Side-chain recognition between a nanobody and an archaeal CRM domain

A phenylalanine, the only aromatic residue of the site, lay on a β-strand beside a lysine- and arginine-bearing helix in the target, a CRM domain-containing protein from Archaeoglobi. The binder was a nanobody of 123 residues. All structures and outcomes described here were computed for the modelled interface, and none was measured.

Target sequence: MKDVVTINVGKNGVTESLINEINFLLEKRGAVKVRMLRNFRESSGKDKKELAREIASKVKGRLVDFRGFVLTFER

Starting nanobody: QVQLVESGGGLAKPGGSLRLSCVATGTDILILVGGWYRQAPGKDRELVAEIDLKRDTNYADSVKGRFTISRDDAKNAVYLQMSDLKSEDTAVYYCNIRAFDLSRRPSRLQDYWGQGTRVTVSS

Computed backbone of the complex, before any changes:
């Protein structure tokens, strides 16, 4: 079982630099997990599906798993 | 359980228009890809159009420029606007949704199919 790098989304939210990092790791490593931290979810005011759609729309990969508040993407 | 409710089919004249709707009900889902397939009598089911989360679309060559697929995430709906209909568009149209069912633990990515709605284009 391969370890997949996890990127946290915190109080600064879904920034361009965060998306660029996610996409870089996804391209380089083939998979990445994105964890929506509580402070991000609370500051956004959106439900988790709306947040998941926002992140997924900006990631250059396939959303292959969604458990709790963790998204898994694959190239 | 996820159920797909298809509507909007029926009889049209050549050059006419129909709008197909597909609404996913019954559970908490996240739609990744929505699409429409069609099957004419004696033929294999073929992809007509699909749309992903980024709203990137893919169309069969035979419908490009005439059909438009769209999605409404607030309603969990996928639509197919069919314009300039031709007799060769006559078929049963099936909605297909690839989605996570978030009501399940663990959630799973699954494909769901509608029962089909008939479209008949006759002169």
């Amino acid at each position: 079982m391969k370890d997949v790098v996890t990127i946290n989304v915190g109080k600064n939210g879904v920034t361009e630099s965060l998306i660029n990092e996610i996409n870089f790791l996804l391209e380089k490593r083939g998979a990445v997990k994105v964890r929506m931290l509580r402070n991000f979810r609370e500051s956004s005011g959106k439900d988790k599906k709306e947040l998941a759609r926002e992140i997924a729309s900006k990631v250059k990969g396939r959303l292959v798993d969604f458990r709790g508040f963790v998204l898994t993407f694959e190239r | 359980q996820v159920q797909l409710v298809e509507s909007g089919g029926g009889l049209a004249k050549p050059g006419g228009s129909l709008r197909l709707s597909c609404v996913a009900t019954g559970t908490d889902i996240l739609i990744l890809v929505g699409g429409w397939y069609r099957q004419a009598p004696g033929k294999d089911r073929e992809l007509v159009a699909e749309i992903d989360l980024k709203r990137d679309t893919n169309y069969a060559d035979s419908v490009k420029g005439r059909f438009t697929i769209s999605r409404d995430d607030a309603k969990n709906a996928v639509y197919l606007q069919m314009s300039d209909l031709k007799s060769e568009d006559t078929a049963v149209y099936y909605c297909n949704i690839r989605a996570f069912d978030l009501s399940r633990r663990p959630s799973r990515l699954q494909d769901y199919w509608g029962q089909g709605t008939r479209v008949t284009v006759s002169s």

Numbering ran sequentially along each chain, without antibody conventions. At the outset, the binder's Leu30 (CDR1) and Leu102 (CDR3) rested on the target's Phe66, and binder Asp28 formed a salt bridge with target Lys49. Each candidate was made from, and compared with, the best design so far, called the parent sequence.

Candidate 1. Against the target, F100L made for an essentially unchanged binder in the prediction. In CDR3, leucine covered target Leu63, Val64 and Asp65 just as phenylalanine had, suggesting that this surface did not require an aromatic ring. The parent sequence was kept.

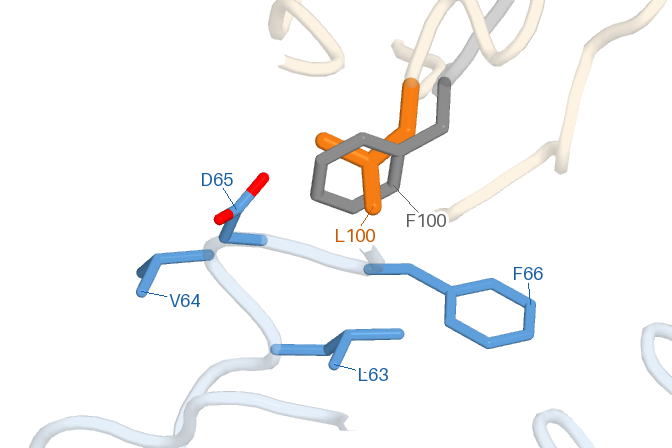
F100L beside target Leu63 to Phe66, with the old side chain gray, the new one orange and target residues blue. Each close-up shows one of several predicted models, with close polar atoms joined by dashes; only those that persist from model to model count as bonds in the text.

Candidate 2. With L53V, F100L and P106H, the binder ended up with far better predicted binding. In CDR2, valine kept leucine's contact with target Arg53 and added Ala56 and Ser57 of the same helix. Binder Leu100 exchanged target Val64 for Phe66. Histidine, like proline, lay against target Arg67, but also hydrogen-bonded to Asp65. No mutation could take sole credit, and all three entered the parent sequence.

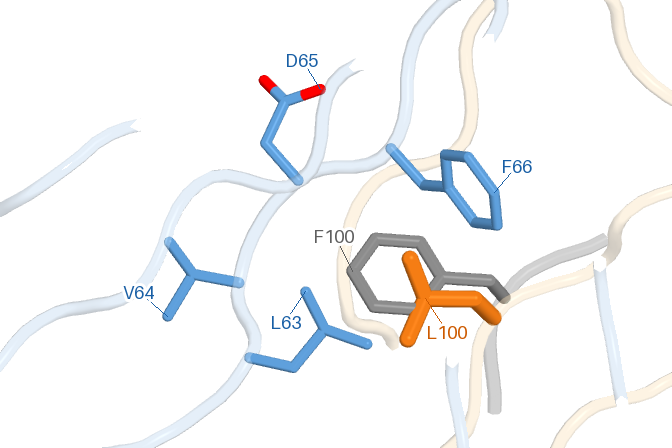
F100L against target Leu63, Val64, Asp65 and Phe66.

Candidate 3. R105Y moved predicted binding upward. The CDR3 arginine had only grazed the target, whereas tyrosine settled against target Arg67 and Gly68 and made a backbone hydrogen bond with Gly68. A neutral ring probably suited this positively charged neighborhood better than another arginine. The mutation was carried forward.

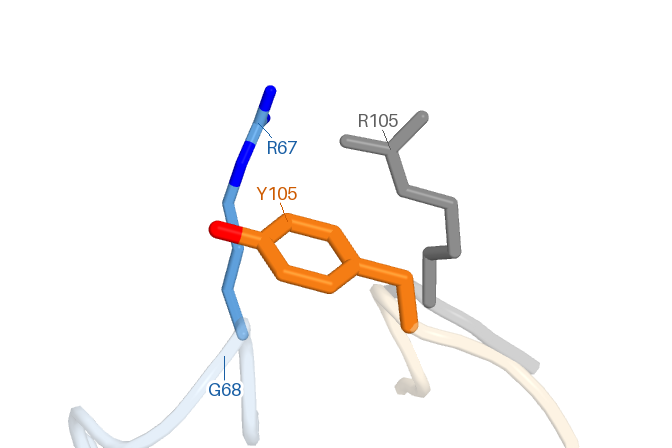
R105Y beside target Arg67 and Gly68.

Candidate 4. L32D and A99G, placed in the parent sequence, appeared favorable to predicted binding. In CDR1, leucine's contact with target Leu63 gave way to an aspartate salt bridge with Arg62, while binder Leu30 moved onto target Ala52, Leu63 and Phe66. Binder residue 99 made no lasting contact in either form. Charge pairing was a plausible cause, although glycine's flexibility might have contributed. Both mutations were retained.

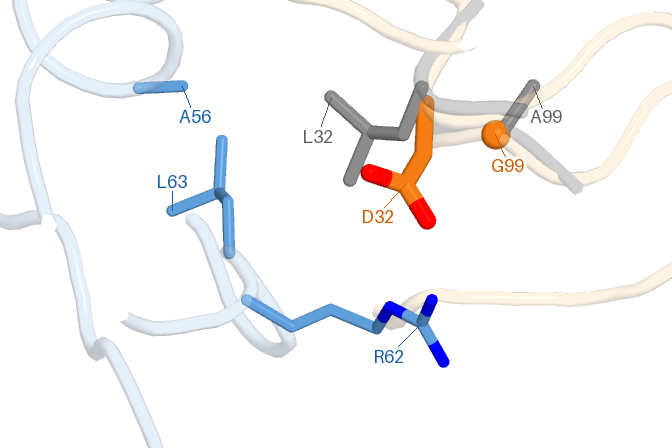
L32D and A99G with target Ala56, Arg62 and Leu63.

Candidate 5. In terms of predicted binding, R108I was neither a gain nor a loss. Isoleucine gave up the CDR3 arginine's salt bridge with target Asp65 and scarcely reached the strand. The bridge apparently contributed little, as is common for ion pairs exposed to water. The parent sequence stood.

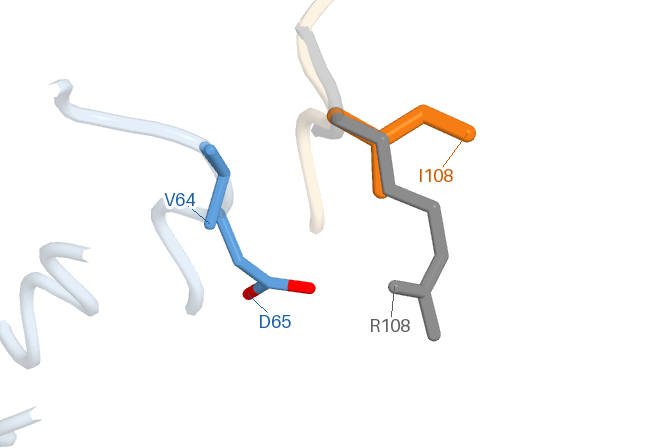
R108I near target Val64 and Asp65.

Candidate 6. Against the target, V53Q and L109M made for a far worse predicted binder. Glutamine lost valine's hold on target Ala56 and Ser57. In CDR3, methionine preserved leucine's backbone bond and packing with target Val64, but lost Arg62. Binder Leu30 also left target Ala52 and Phe66. Either mutation might have loosened the fit, and neither was kept.

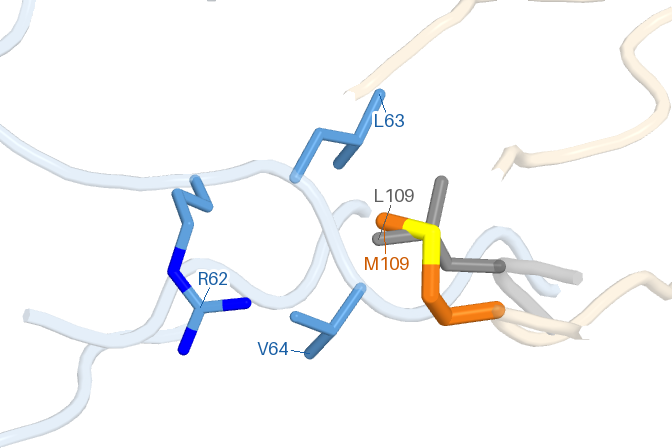
L109M beside target Arg62, Leu63 and Val64.

Candidate 7. As for I29E, S107N and R108M, the binder ended up far worse in predicted binding, and no reliable complex emerged. In the parent sequence, binder Ile29 had hydrogen-bonded through its backbone to target Lys49, Ser107 to the backbone of target Phe66, and Arg108 had paired with target Asp65. Since isoleucine had been tolerated at 108, suspicion fell mainly on the other two mutations.

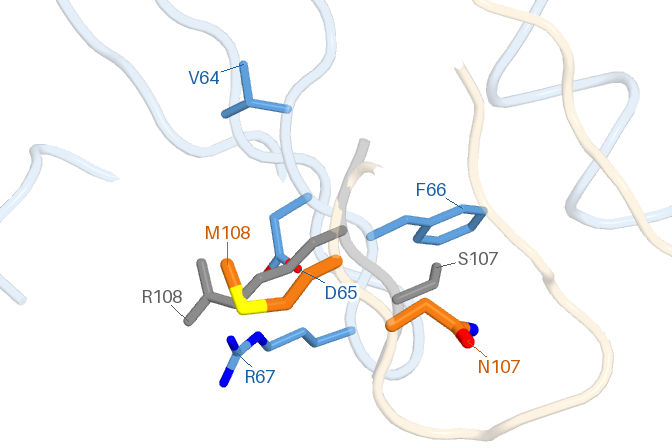
S107N and R108M with target Val64 to Arg67.

Candidate 8. Y105F sent predicted binding downward. Phenylalanine kept tyrosine's packing on target Arg67 and Gly68, along with the backbone bond, although the distant binder Val53 slipped off target Ser57. The local contacts did not explain why the hydroxyl mattered. Tyrosine stayed.

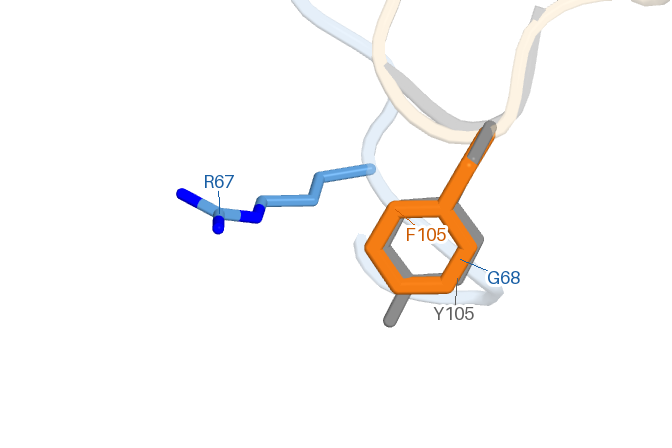
Y105F beside target Arg67 and Gly68.

Candidate 9. G99A, L100F and Y105P, placed in the parent sequence, appeared strongly unfavorable to predicted binding. Alanine, like glycine, stayed clear of the target, and phenylalanine added target Val64 to leucine's contacts. Proline retained the backbone bond to target Gly68 but lost tyrosine's packing there and on Arg67. That loss was a likely cost, though the two reversions might have shared the blame.

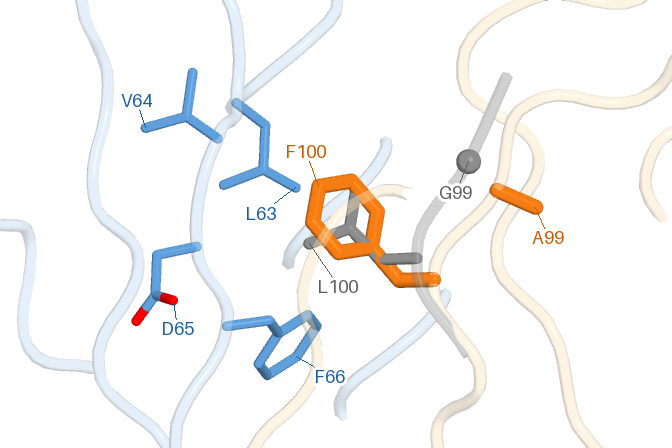
L100F and G99A with target Leu63 to Phe66.

Candidate 10. In terms of predicted binding, L30H, V53F and L109T were a long step backward, and the binder shifted on the target. Histidine kept only target Leu63 among leucine's partners. Phenylalanine lay on target Lys60, Gly61 and Arg62, away from valine's place on the helix, perhaps because it was too bulky. Threonine gained a bond to the target Leu63 backbone but lost Arg62, whose salt bridge with binder Asp32 also broke.

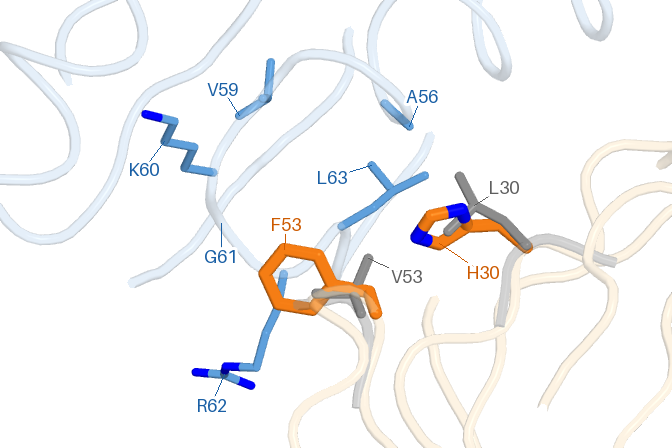
V53F and L30H with target Ala56 and Val59 to Leu63, the old binder laid onto the new pose.

Candidate 11. Against the target, D28S, L30G and V33T made for a much poorer predicted binder. Serine still touched target Lys49 but could not form aspartate's salt bridge. Glycine vacated leucine's patch of target Ala52, Leu63 and Phe66, and threonine lost valine's faint contact with target Arg62. Removing both a charge pair and a hydrophobic contact from CDR1 probably accounted for the decline.

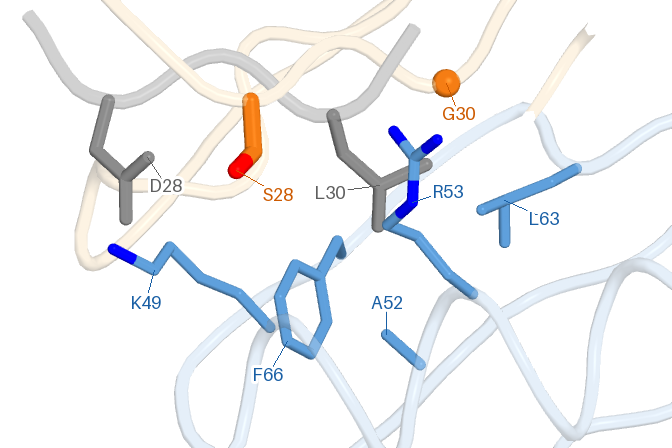
L30G and D28S with target Lys49, Ala52, Arg53, Leu63 and Phe66.

Candidate 12. With L100P, L102G and L109M, the binder ended up far worse in predicted binding, with no trustworthy placement on the target. Binder Leu100 and Leu102 had both leaned on target Phe66, and Leu109 on target Arg62 and Val64. Proline and glycine presumably stripped away nonpolar surface and altered the shape of CDR3, but the individual effects were unresolved.

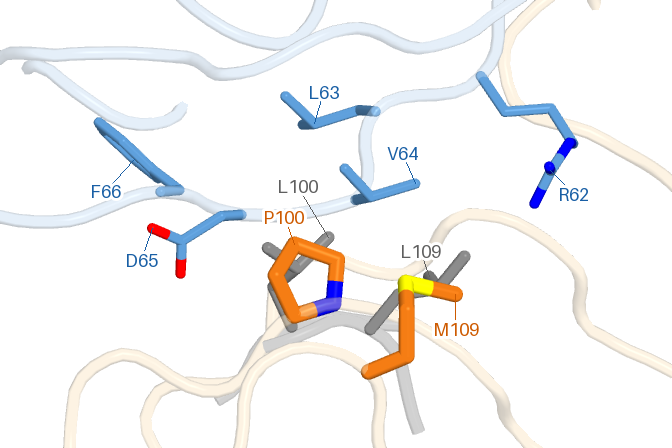
L100P and L109M with target Arg62 to Phe66.

Candidate 13. L100E drove predicted binding sharply downward, and the binder could not be placed with confidence. Leucine had covered target Leu63, Asp65 and Phe66. A carboxylate there would probably have been shielded from water by greasy neighbors and repelled by Asp65.

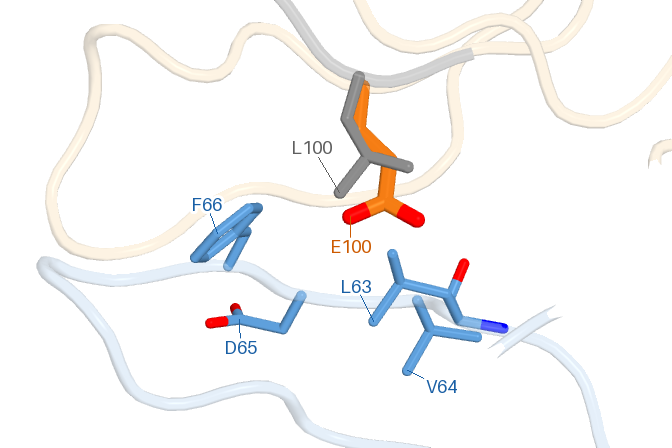
L100E beside target Leu63 to Phe66, the variant laid onto the earlier design's pose.

Candidate 14. D32Q, V53I and S107P, placed in the parent sequence, appeared highly unfavorable to predicted binding. Glutamine traded the salt bridge with target Arg62 for a hydrogen bond to the Leu63 backbone. Isoleucine touched target Arg53 and Ala56 but lost Ser57. Proline kept the backbone pairing with target Phe66 and packed against it, yet lacked serine's side-chain bond. The new contacts apparently did not repay the losses.

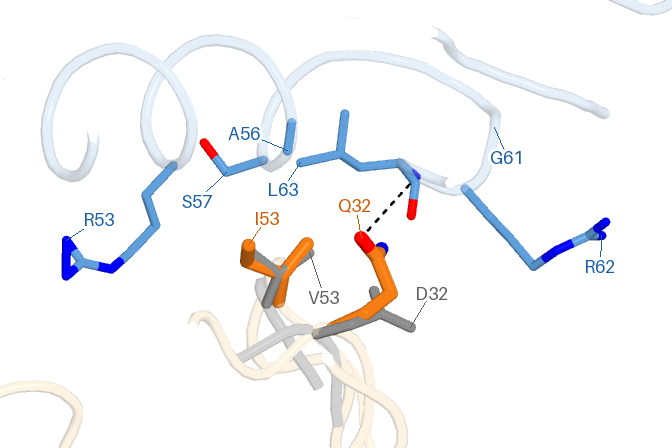
V53I and D32Q with target Arg53, Ala56, Ser57 and Gly61 to Leu63.

Candidate 15. In terms of predicted binding, L100N was a large step backward. Asparagine hydrogen-bonded to the target Leu63 backbone but gave up leucine's packing on Asp65 and Phe66, and binder Leu30 also left target Phe66. Even a neutral polar group fared badly, which suggested that the position needed a hydrophobic side chain.

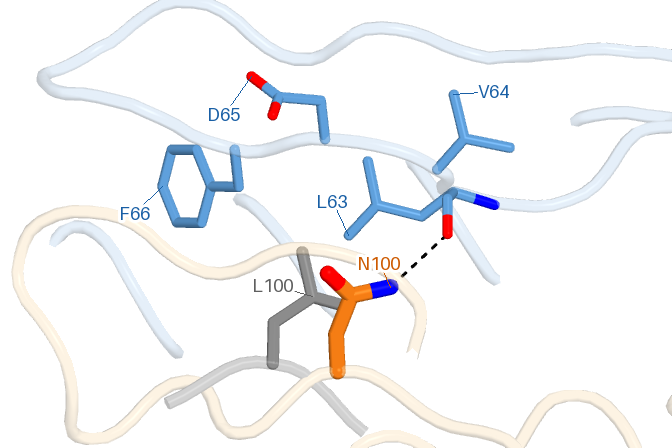
L100N beside target Leu63 to Phe66.

Candidate 16. Against the target, L109G made for a far weaker binder in the prediction. The backbone bond to target Val64 survived, but leucine's packing on Arg62 and Val64 vanished. Backbone pairing alone seemed insufficient, although glycine might also have made the loop more mobile.

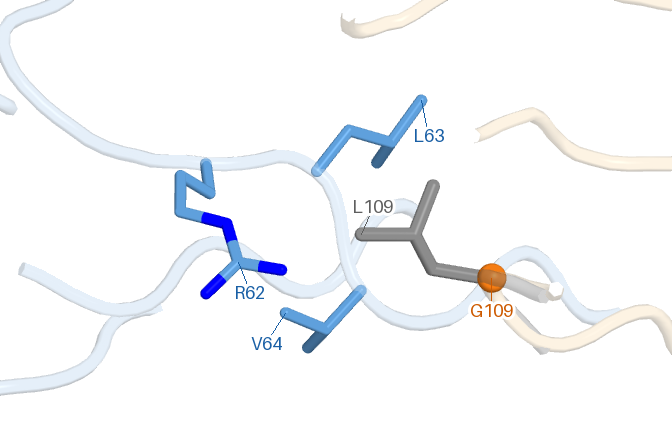
L109G beside target Arg62, Leu63 and Val64.

Candidate 17. As for V53H, R108V and L109M, the binder ended up with far worse predicted binding. Histidine abandoned valine's place on the target helix for a hydrogen bond to the Gly61 backbone. Valine at 108 lost the salt bridge with target Asp65, and methionine again failed to cover target Arg62. As that bridge had been dispensable, binder positions 53 and 109 were the likelier causes.

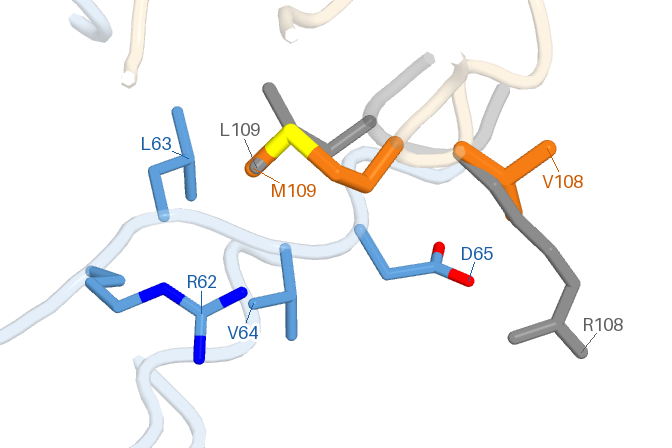
L109M and R108V with target Arg62 to Asp65.

The best design overall was candidate 4, which carried L32D, L53V, A99G, F100L, R105Y and P106H. Its interface was modelled with confidence, and its predicted binding was far better than that of the starting nanobody.

Final nanobody: QVQLVESGGGLAKPGGSLRLSCVATGTDILIDVGGWYRQAPGKDRELVAEIDVKRDTNYADSVKGRFTISRDDAKNAVYLQMSDLKSEDTAVYYCNIRGLDLSRYHSRLQDYWGQGTRVTVSS

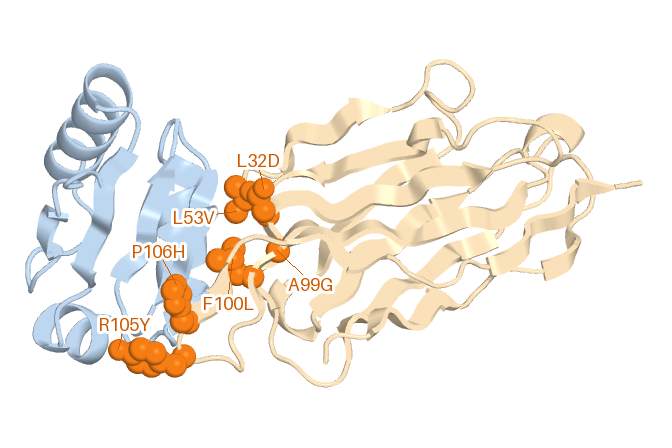
The final complex, with the target pale blue, the binder pale orange and side chains that differ from the start as orange spheres.

The predictions favored a binder that paired its CDR3 backbone with target Val64, Phe66 and Gly68 and covered the adjoining surface with nonpolar side chains. Single mutations gave the firmest evidence: binder position 100 needed a hydrophobe such as leucine or phenylalanine over target Leu63, position 109 favored leucine against target Arg62 and Val64, and position 105 preferred tyrosine beside target Arg67. The salt bridge from binder Arg108 was optional.

Combined mutations gave more tentative support to binder leucines at 30 and 102 around target Phe66, a compact valine at 53 against the helix, histidine at 106 by target Asp65, serine at 107, and aspartates at 28 and 32 opposite target Lys49 and Arg62. The predictions argued against polar or acidic residues at binder position 100, glycine in place of the packing leucines, and probably bulky or polar residues at binder position 53.